A tryptophan on a helix sits at the heart of this binding site, flanked by a phenylalanine and methionines and bordered by polar residues. The target is a bacterial polymerase beta nucleotidyltransferase domain-containing protein, and the binder is an antibody Fv.

Target sequence: MSIEDDLTQTVLAAYPDTQAIYLFGSWGTEDEWPTSDLDMAVLLPPKQAKDVNFWAWMDLAMRLEAIIHKKVDLLNVRQVSTVFQKEVIMADRRIYTGNEYAADEFEMLTLSFYQKLNQERAEILADGLQSGRFYL

Starting antibody: VH: EVQLVQSGAEVKKPGASVKVSCKASGYDIRYYIMHWVRQAPGQGLEWIGGINPGRGTAVYRRKFQGRVTMTADTSTSTVYMELSSLRSEDTAVYYCARQEGVNVRLVWGQGTLVTVSS VL: DVQVTQSPSSLSASVGDRVTITCRSSQSALYGDGYNYLSWYLHKPGKAPQLLIYEASTRASGVPDRFSGSGSGTDFTLTISSLQPEDFATYYCMQGGYETETFGQGTKVEIK

Predicted starting complex, target first:
């Protein structure tokens, strides 16, 4: 069983209705450093994503850390900014699909919204991005 | 076999600080949340806060914010809770409690009596 | 802050009685994952609290089947079907919330 399979089964044990799981960032790529965190995003059904228990989410991250022996940045991806959503999707590393329609819809809507956001920002000098505000 | 063994009883004067230890065995503390709960005489259980020992990050009940510090030493498998500016109402039995899984079940240490008196 | 209220605050009962304790929370313990983050503990003086029920209704390992939990959302019940001498204690419900854990004020079960 691969390390990705172990990570996936751990997420599914906690959140069996998970629609997709993504890796992003440098872990498992040519750009990985020995100290790289594992960046992982979980796509939950919309209503479930809005109502995640804080301590349960922290426990899941710690279960994943016990498997990988690295820090895990675990993203509730429906609840983060569009900029982070786009970064997750653009990494093109969807390692699990539980609901293909929901995952494809999320990705298409995120990219469409990000393109519209960039068009609107091109007319205004950039203010700081809202990235990172909803990590864990 | 998982065990949580707490430090012994303490007697303190008002205004002092106390640091209670919770030594864990049978598992790796980096991967389990540790909570602290107290019970004053004649009172119910009161949650104080919780710590992620692997990251050293803690969350405290608002009432204790500014007076409590939770730390961990993963090399000795020990979690600490320090409470400062002690008052007589801080007299209580203090428990460490390990969170079991996502459903927030607690497994408890034996308790540490802290008595604050003049 | 989440408020958790138990009822009654105390009760007197005899061995063999059926005992019912309720727990009401100001916020729902039912989260989007379908779980109720609500547990029940038994506590005797000089001993650590003992887990009885978690996820509102799941009996912890080694807990006798006379203990049962029910309820969902904001209202929960612990039932002891036939009280035994060792069951005279204080019982607490606990809710896991967003950034805090909150205990009810406790229910003391005393011998009549």
């Amino acid at each position: 069983m691969s390390i990705e399979d172990d990570l996936t089964q751990t997420v599914l044990a906690a959140y069996p209705d998970t629609q997709a799981i993504y890796l992003f960032g440098s872990w498992g790529t040519e750009d990985e450093w020995p100290t790289s965190d594992l960046d992982m995003a979980v796509l939950l059904p919309p209503k479930q994503a809005k109502d995640v228990n804080f301590w349960a989410w922290m426990d899941l991250a710690m279960r994943l850390e016990a498997i990988i022996h690295k820090k895990v940045d675990l993203l509730n991806v429906r609840q983060v900014s569009t900029v982070f959503q786009k970064e997750v999707i653009m990494a093109d590393r969807r390692i699990y699909t539980g609901n293909e329609y929901a995952a494809d819809e999320f990705e298409m809507l995120t990219l469409s919204f990000y393109q519209k956001l960039n068009q609107e920002r091109a007319e205004i000098l950039a203010d700081g991005l809202q990235s990172g505000r909803f990590y864990l | 076999e998982v065990q949580l063994v707490q430090s012994g009883a303490e007697v303190k004067k008002p205004g002092a600080s106390v640091k209670v230890s919770c030594k864990a065995s049978g598992y790796d503390i980096r991967y389990y949340i540790m909570h602290w709960v107290r019970q004053a005489p004649g009172q119910g259980l009161e949650w104080i806060g919780g710590i992620n020992p692997g990251r050293g990050t803690a969350v405290y009940r608002r009432k204790f914010q500014g007076r409590v510090t939770m730390t961990a030493d993963t090399s000795t498998s020990t979690v600490y809770m320090e409470l400062s500016s002690l008052r007589s109402e801080d007299t209580a039995v203090y428990y460490c409690a390990r969170q079991e899984g996502v459903n927030v079940r607690l497994v408890w240490g034996q308790g540490t009596l802290v008595t604050v008196s003049s | 802050d989440v408020q958790v209220t138990q009822s009654p605050s105390s009760l007197s009962a005899s061995v063999g009685d059926r005992v019912t304790i309720t727990c009401r929370s100001s916020q729902s313990a039912l989260y989007g994952d379908g779980y109720n983050y609500l547990s029940w503990y038994l506590h005797k003086p000089g001993k650590a609290p003992q887990l009885l029920i978690y996820e509102a209704s799941t009996r912890a390992s080694g807990v006798p089947d006379r203990f049962s939990g029910s309820g969902s959302g904001t209202d929960f019940t612990l039932t002891i079907s036939s009280l035994q001498p060792e069951d005279f204690a204080t019982y607490y419900c606990m809710q896991g919330g967003y950034e805090t854990e909150t205990f009810g004020q406790g229910t003391k079960v005393e011998i009549k």

All structures and binding effects here are computed, and only experiments could confirm them. Numbering is sequential along each chain, and residues without a heavy-chain or light-chain label belong to the target. Each variant is built on and compared with the baseline, the best design so far.

What does light-chain Y31F+Y98T do, when the first tyrosine rests against Asp51, Val52 and Asn53 and the second grazes Phe54?

Predicted binding is about the same, so the baseline stays. Phenylalanine keeps the same partners, suggesting the hydroxyl is dispensable. Threonine and its neighbours add backbone hydrogen bonds to Asn53, Phe54 and Trp55, without evident benefit.

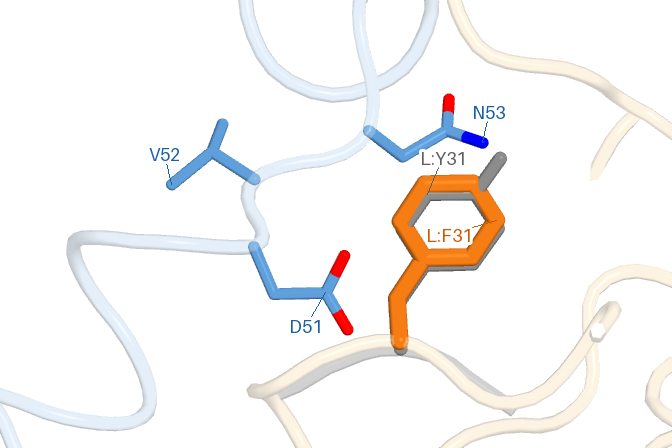
Light-chain Y31F beside Asp51, Val52 and Asn53, with the old side chain gray, the new one orange and target residues blue. Each close-up shows one of several predicted models, with close polar atoms joined by dashes; some don't hold up in repeat predictions, and the text doesn't count them.

What if light-chain D33E lengthens the aspartate lying against Tyr15?

The swap is predicted to weaken binding. No reliable pose emerges, but since the charge is unchanged, side-chain length may matter.

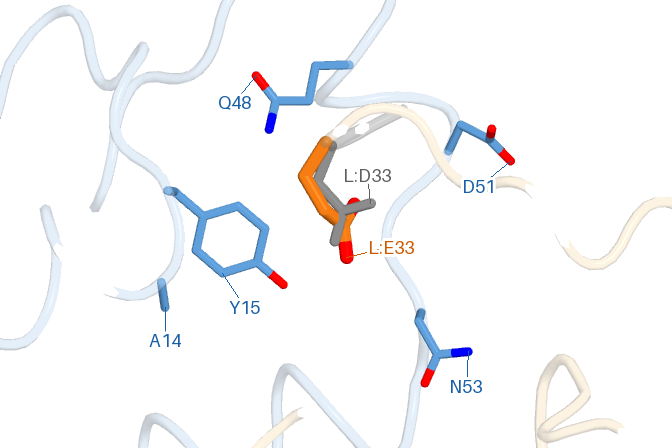
Light-chain D33E near Tyr15, Gln48 and Asp51.

How does heavy-chain G101E fare, at a glycine that only brushes Asp59?

It is predicted to be harmless but brings no gain and is not kept. Glutamate also makes little contact, while heavy-chain Val102 loses its backbone hydrogen bond to Asp59.

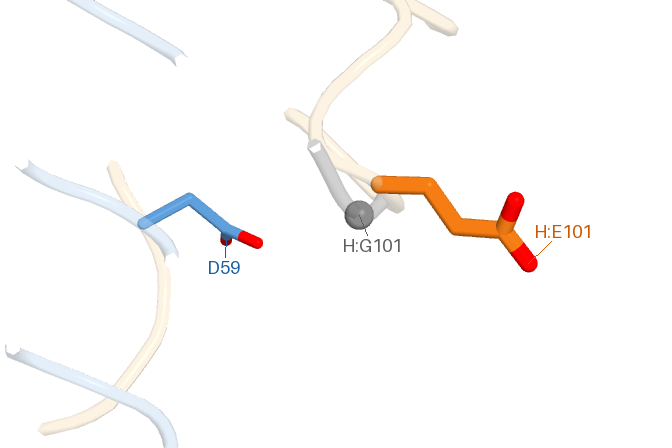
Heavy-chain G101E beside Asp59.

What about heavy-chain Y31W + light-chain G97N? The tyrosine contacts Glu65 and Ala66 and hydrogen-bonds to Arg63 through its backbone, while the glycine skims Asn53, Phe54 and Trp55.

Predicted binding is much weaker. Either larger residue might crowd the interface, but there is no dependable structure to show which.

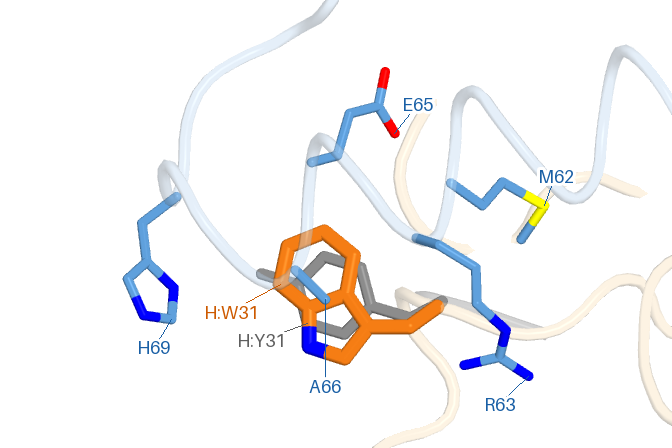
Heavy-chain Y31W near Arg63, Glu65 and Ala66.

What follows from heavy-chain P53R + light-chain Y31W, replacing a proline that grazes Met62 and the tyrosine against Asp51, Val52 and Asn53?

The pair is predicted to weaken binding greatly. The pose is uncertain, so a reshaped CDR-H2 loop and an oversized ring are only possible explanations.

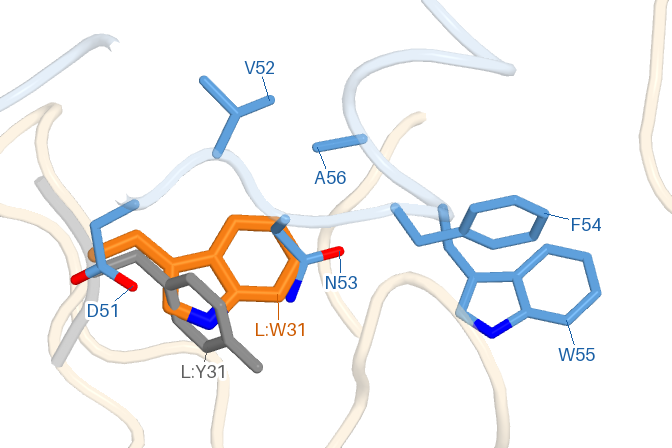
Light-chain Y31W, overlaid on the baseline's pose, near Asp51, Val52 and Asn53.

What happens with heavy-chain G50S + light-chain G32N? The first glycine lightly touches Trp55, and the second hydrogen-bonds through its backbone to Gln48 and Asp51.

This is predicted to be very harmful, and the complex cannot be placed reliably. Glycine allows tight approaches and unusual backbone turns, which either position may need.

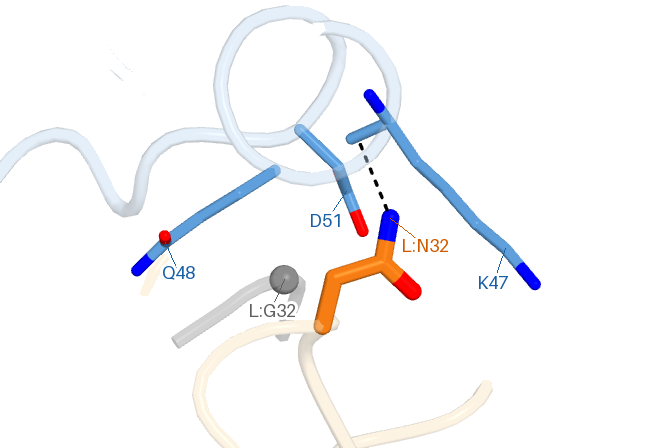
Light-chain G32N near Lys47, Gln48 and Asp51.

How does light-chain D33W, putting a large ring in place of the aspartate against Tyr15, turn out?

Predicted binding is far weaker, with no trustworthy pose. Together with the glutamate result, this suggests the position favors a short side chain.

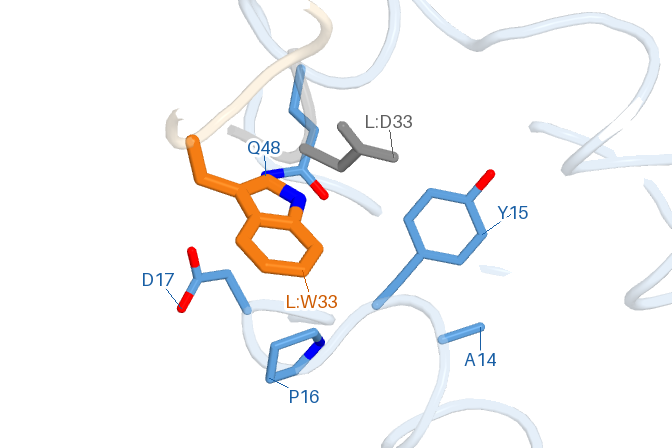
Light-chain D33W, overlaid on the baseline's pose, near Tyr15 and Gln48.

What does light-chain E101V do to a glutamate that both touches Trp55 and hydrogen-bonds to it?

The swap is predicted to strengthen binding greatly and becomes the baseline. Valine stays against Trp55 without the hydrogen bond, and light-chain Gly32 loses its bond to Gln48. Burying a charge means stripping away its water, so a nonpolar neighbour probably suits the tryptophan better.

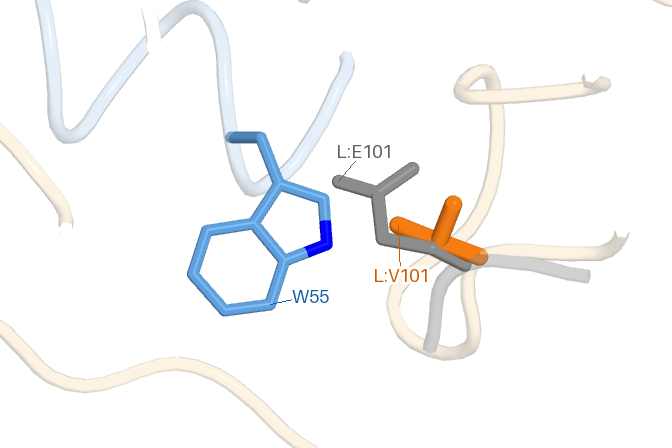
Light-chain E101V beside Trp55.

What of heavy-chain I33L, where isoleucine meets Trp55, Met58, Asp59 and Met62?

Predicted binding hardly changes, and isoleucine stays. Leucine drops the Asp59 contact but keeps the hydrophobic partners, which probably matter more.

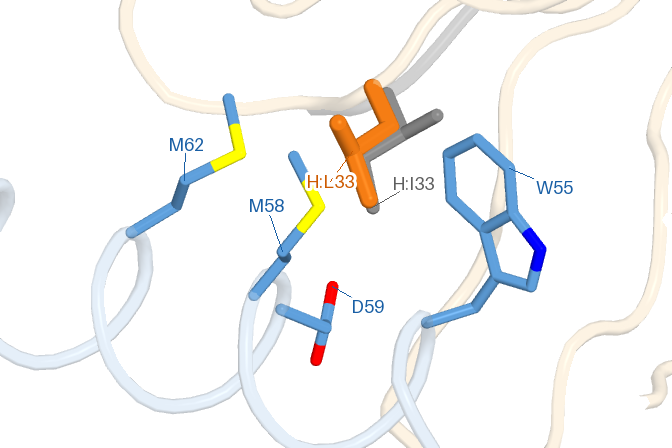
Heavy-chain I33L among Trp55, Met58, Asp59 and Met62.

How does light-chain Y31W+Y35S fare, changing the tyrosine against Asp51, Val52 and Asn53 and another that brushes Ala13 and Ala14?

Predicted binding is weaker. Tryptophan keeps the same partners, serine makes no lasting contact, and heavy-chain Arg55 gains contact with Lys71. These contacts do not clearly explain the loss, although both variants carrying light-chain Trp31 fare poorly.

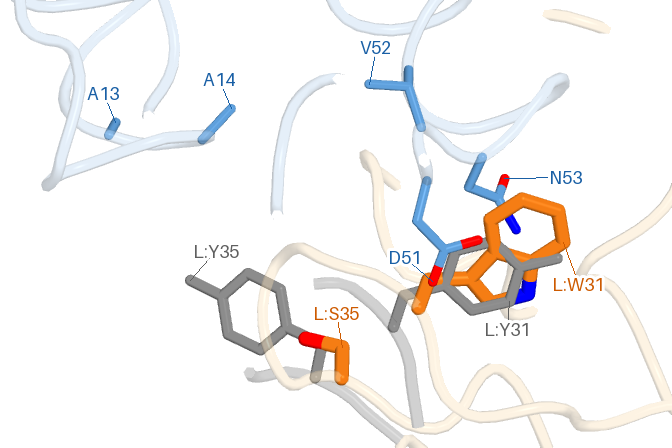
Light-chain Y31W+Y35S with Ala13, Ala14, Asp51, Val52 and Asn53.

What comes of heavy-chain Q99F + light-chain G96A? The glutamine hydrogen-bonds to the backbone of Trp55, and the glycine's backbone bonds to Asn53.

The pair is predicted to be helpful and is carried forward. Phenylalanine has no steady target contact, whereas alanine keeps the Asn53 bond and also reaches Trp55. The backbones of light-chain Gly97 and Thr100 gain hydrogen bonds to Trp55. A snugger CDR-L3 may explain the gain, though neither swap is tested alone.

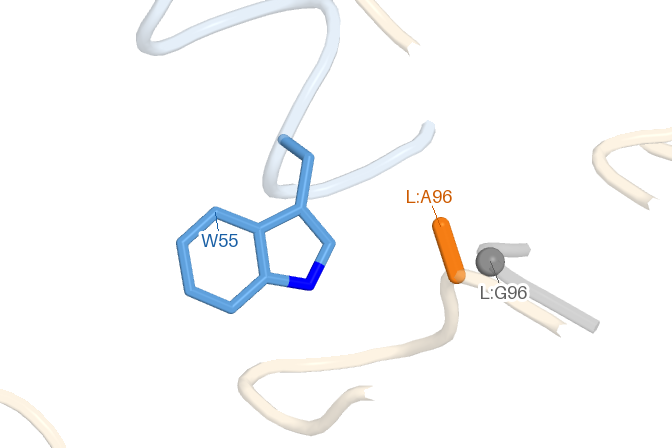
Light-chain G96A beside Trp55.

What if heavy-chain Y32T+I33D replaces the tyrosine against Arg63 and the isoleucine against Met58 and Met62?

This is predicted to weaken binding. Threonine merely grazes Met62, and aspartate keeps Met62 but loses Met58. Other heavy-chain contacts with Trp55, Met62 and Arg63 disappear too. Smaller, polar side chains probably cover this largely hydrophobic helix face poorly.

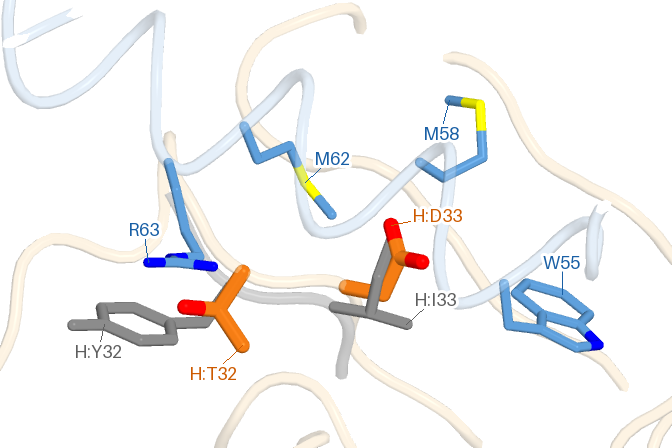
Heavy-chain Y32T+I33D near Trp55, Met58, Met62 and Arg63.

What is the effect of light-chain G32S+T100V, at residues whose backbones hydrogen-bond to Asp51 and Trp55, respectively?

The variant is predicted to be harmful. Valine keeps its bond. Serine touches Gln48 and bonds to Asp51, but the backbone-to-backbone link is gone, and heavy-chain Asn52 leaves Met62. Losing glycine may distort the loop, consistent with the earlier asparagine variant, though both involve a second swap.

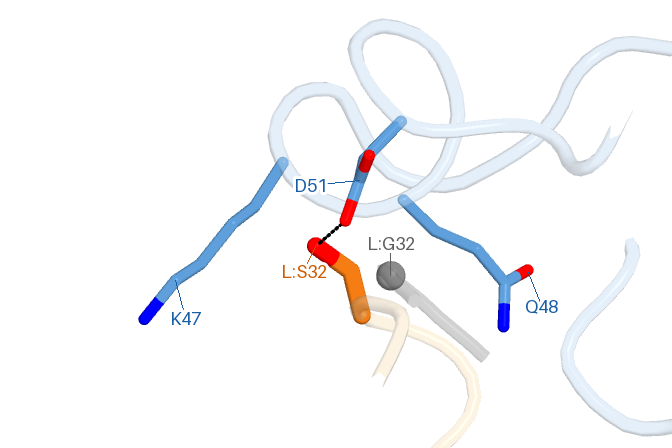
Light-chain G32S near Lys47, Gln48 and Asp51.

What about light-chain D33K+Y37H, with the aspartate now just skimming Tyr15 and Gln48 and the tyrosine resting on Asn53 and Ala56?

Predicted binding is much weaker, and the pose is unresolved. A long lysine fits the pattern of poorly tolerated larger residues here, but charge reversal or loss of the tyrosine could also be responsible.

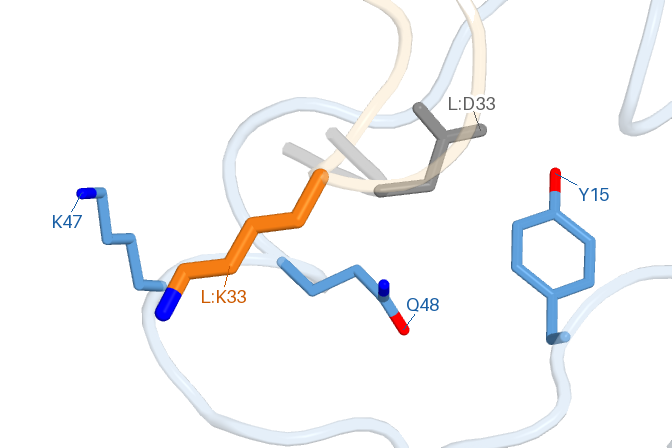
Light-chain D33K, overlaid on the baseline's pose, near Tyr15, Lys47 and Gln48.

What happens when light-chain V101I enlarges the valine against Trp55?

Predicted binding is essentially unchanged, so valine remains. Isoleucine makes the same contact, suggesting that either branched nonpolar side chain serves.

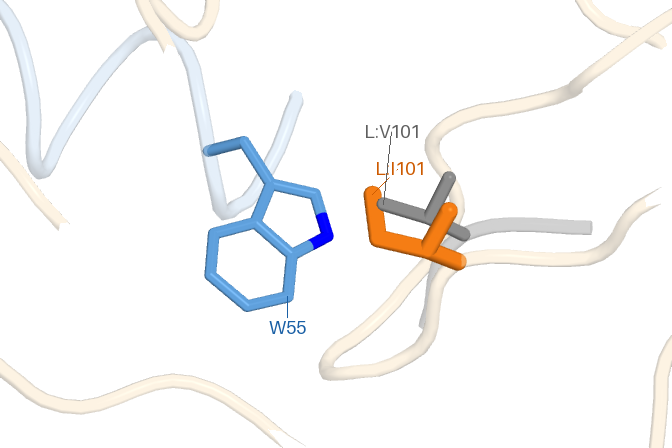
Light-chain V101I beside Trp55.

How does heavy-chain F99Q + light-chain Y35R fare, when neither outgoing ring holds a steady target contact?

The pair is predicted to strengthen binding and becomes the baseline. Glutamine restores its hydrogen bond to the Trp55 backbone, and arginine forms one with the Ala14 backbone. Heavy-chain Val102 gains contact with Asp59, while light-chain Ala96 loses contact with Trp55. Long polar side chains reaching backbone atoms may explain the gain, but the credit cannot be divided.

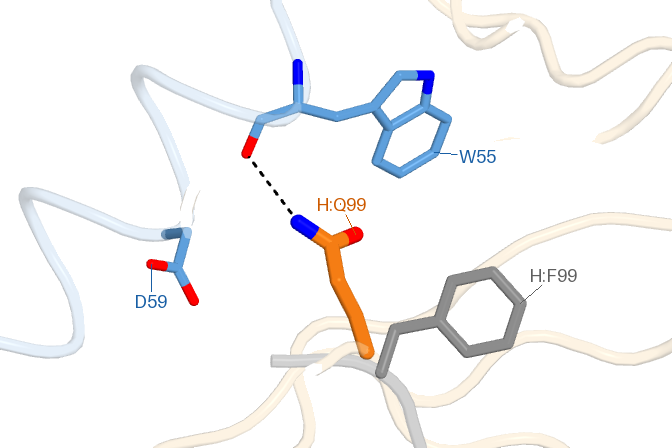
Heavy-chain F99Q near Trp55 and Asp59.

What does heavy-chain Y32F+V59F do? The tyrosine lies against Arg63 and hydrogen-bonds to it, and the valine contacts Phe54 and Trp55.

Predicted binding is about the same, and the baseline stands. Heavy-chain Phe32 still touches Arg63 without the bond, while heavy-chain Phe59 and Asn52 both add contact with Met58. The changes may offset each other, or each may matter little.

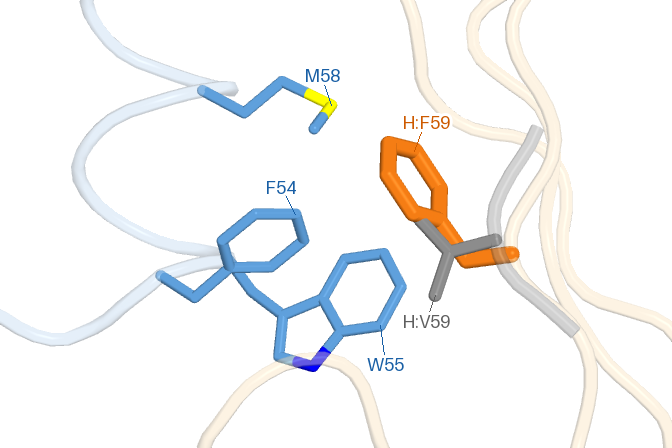
Heavy-chain V59F near Phe54, Trp55 and Met58.

Which design comes out best overall?

It carries light-chain Y35R+G96A+E101V, with the heavy chain back at its starting sequence. Its predicted binding is much stronger than the starting design's, and its interface is modelled with confidence.

Final antibody: VH: EVQLVQSGAEVKKPGASVKVSCKASGYDIRYYIMHWVRQAPGQGLEWIGGINPGRGTAVYRRKFQGRVTMTADTSTSTVYMELSSLRSEDTAVYYCARQEGVNVRLVWGQGTLVTVSS VL: DVQVTQSPSSLSASVGDRVTITCRSSQSALYGDGRNYLSWYLHKPGKAPQLLIYEASTRASGVPDRFSGSGSGTDFTLTISSLQPEDFATYYCMQAGYETVTFGQGTKVEIK

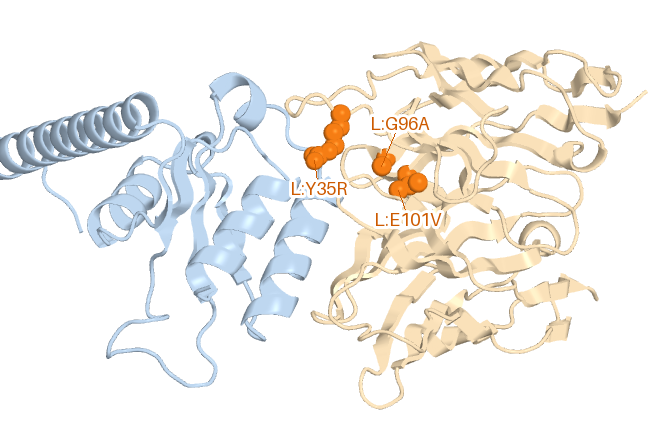
The whole final complex, with the target pale blue, the binder pale orange and side chains that differ from the start as orange spheres.

What does this target want from a binder?

Above all, the predictions favor nonpolar side chains around the Trp55 ring. The clearest case is valine or isoleucine at light-chain position 101, joining heavy-chain Ile33, His35, Trp47 and Val59. Hydrogen bonds to Trp55 come from uncharged partners, the CDR-L3 backbone and heavy-chain Gln99.

Along the helix, they favor isoleucine or leucine at heavy-chain position 33 against the methionines, and an aromatic ring at heavy-chain position 32 against Arg63. Heavy-chain Arg55 forms salt bridges with Glu65 and Asp73, though it is never varied. In the light chain, they favor tyrosine or phenylalanine at 31, glycine at 32, aspartate at 33, arginine at 35 and alanine at 96, mostly on evidence from paired swaps.

They disfavor glutamate at light-chain position 101 and larger residues at light-chain position 33. Less certainly, they also disfavor tryptophan at position 31 of either chain, replacing light-chain Gly32, and placing an acid against the methionines.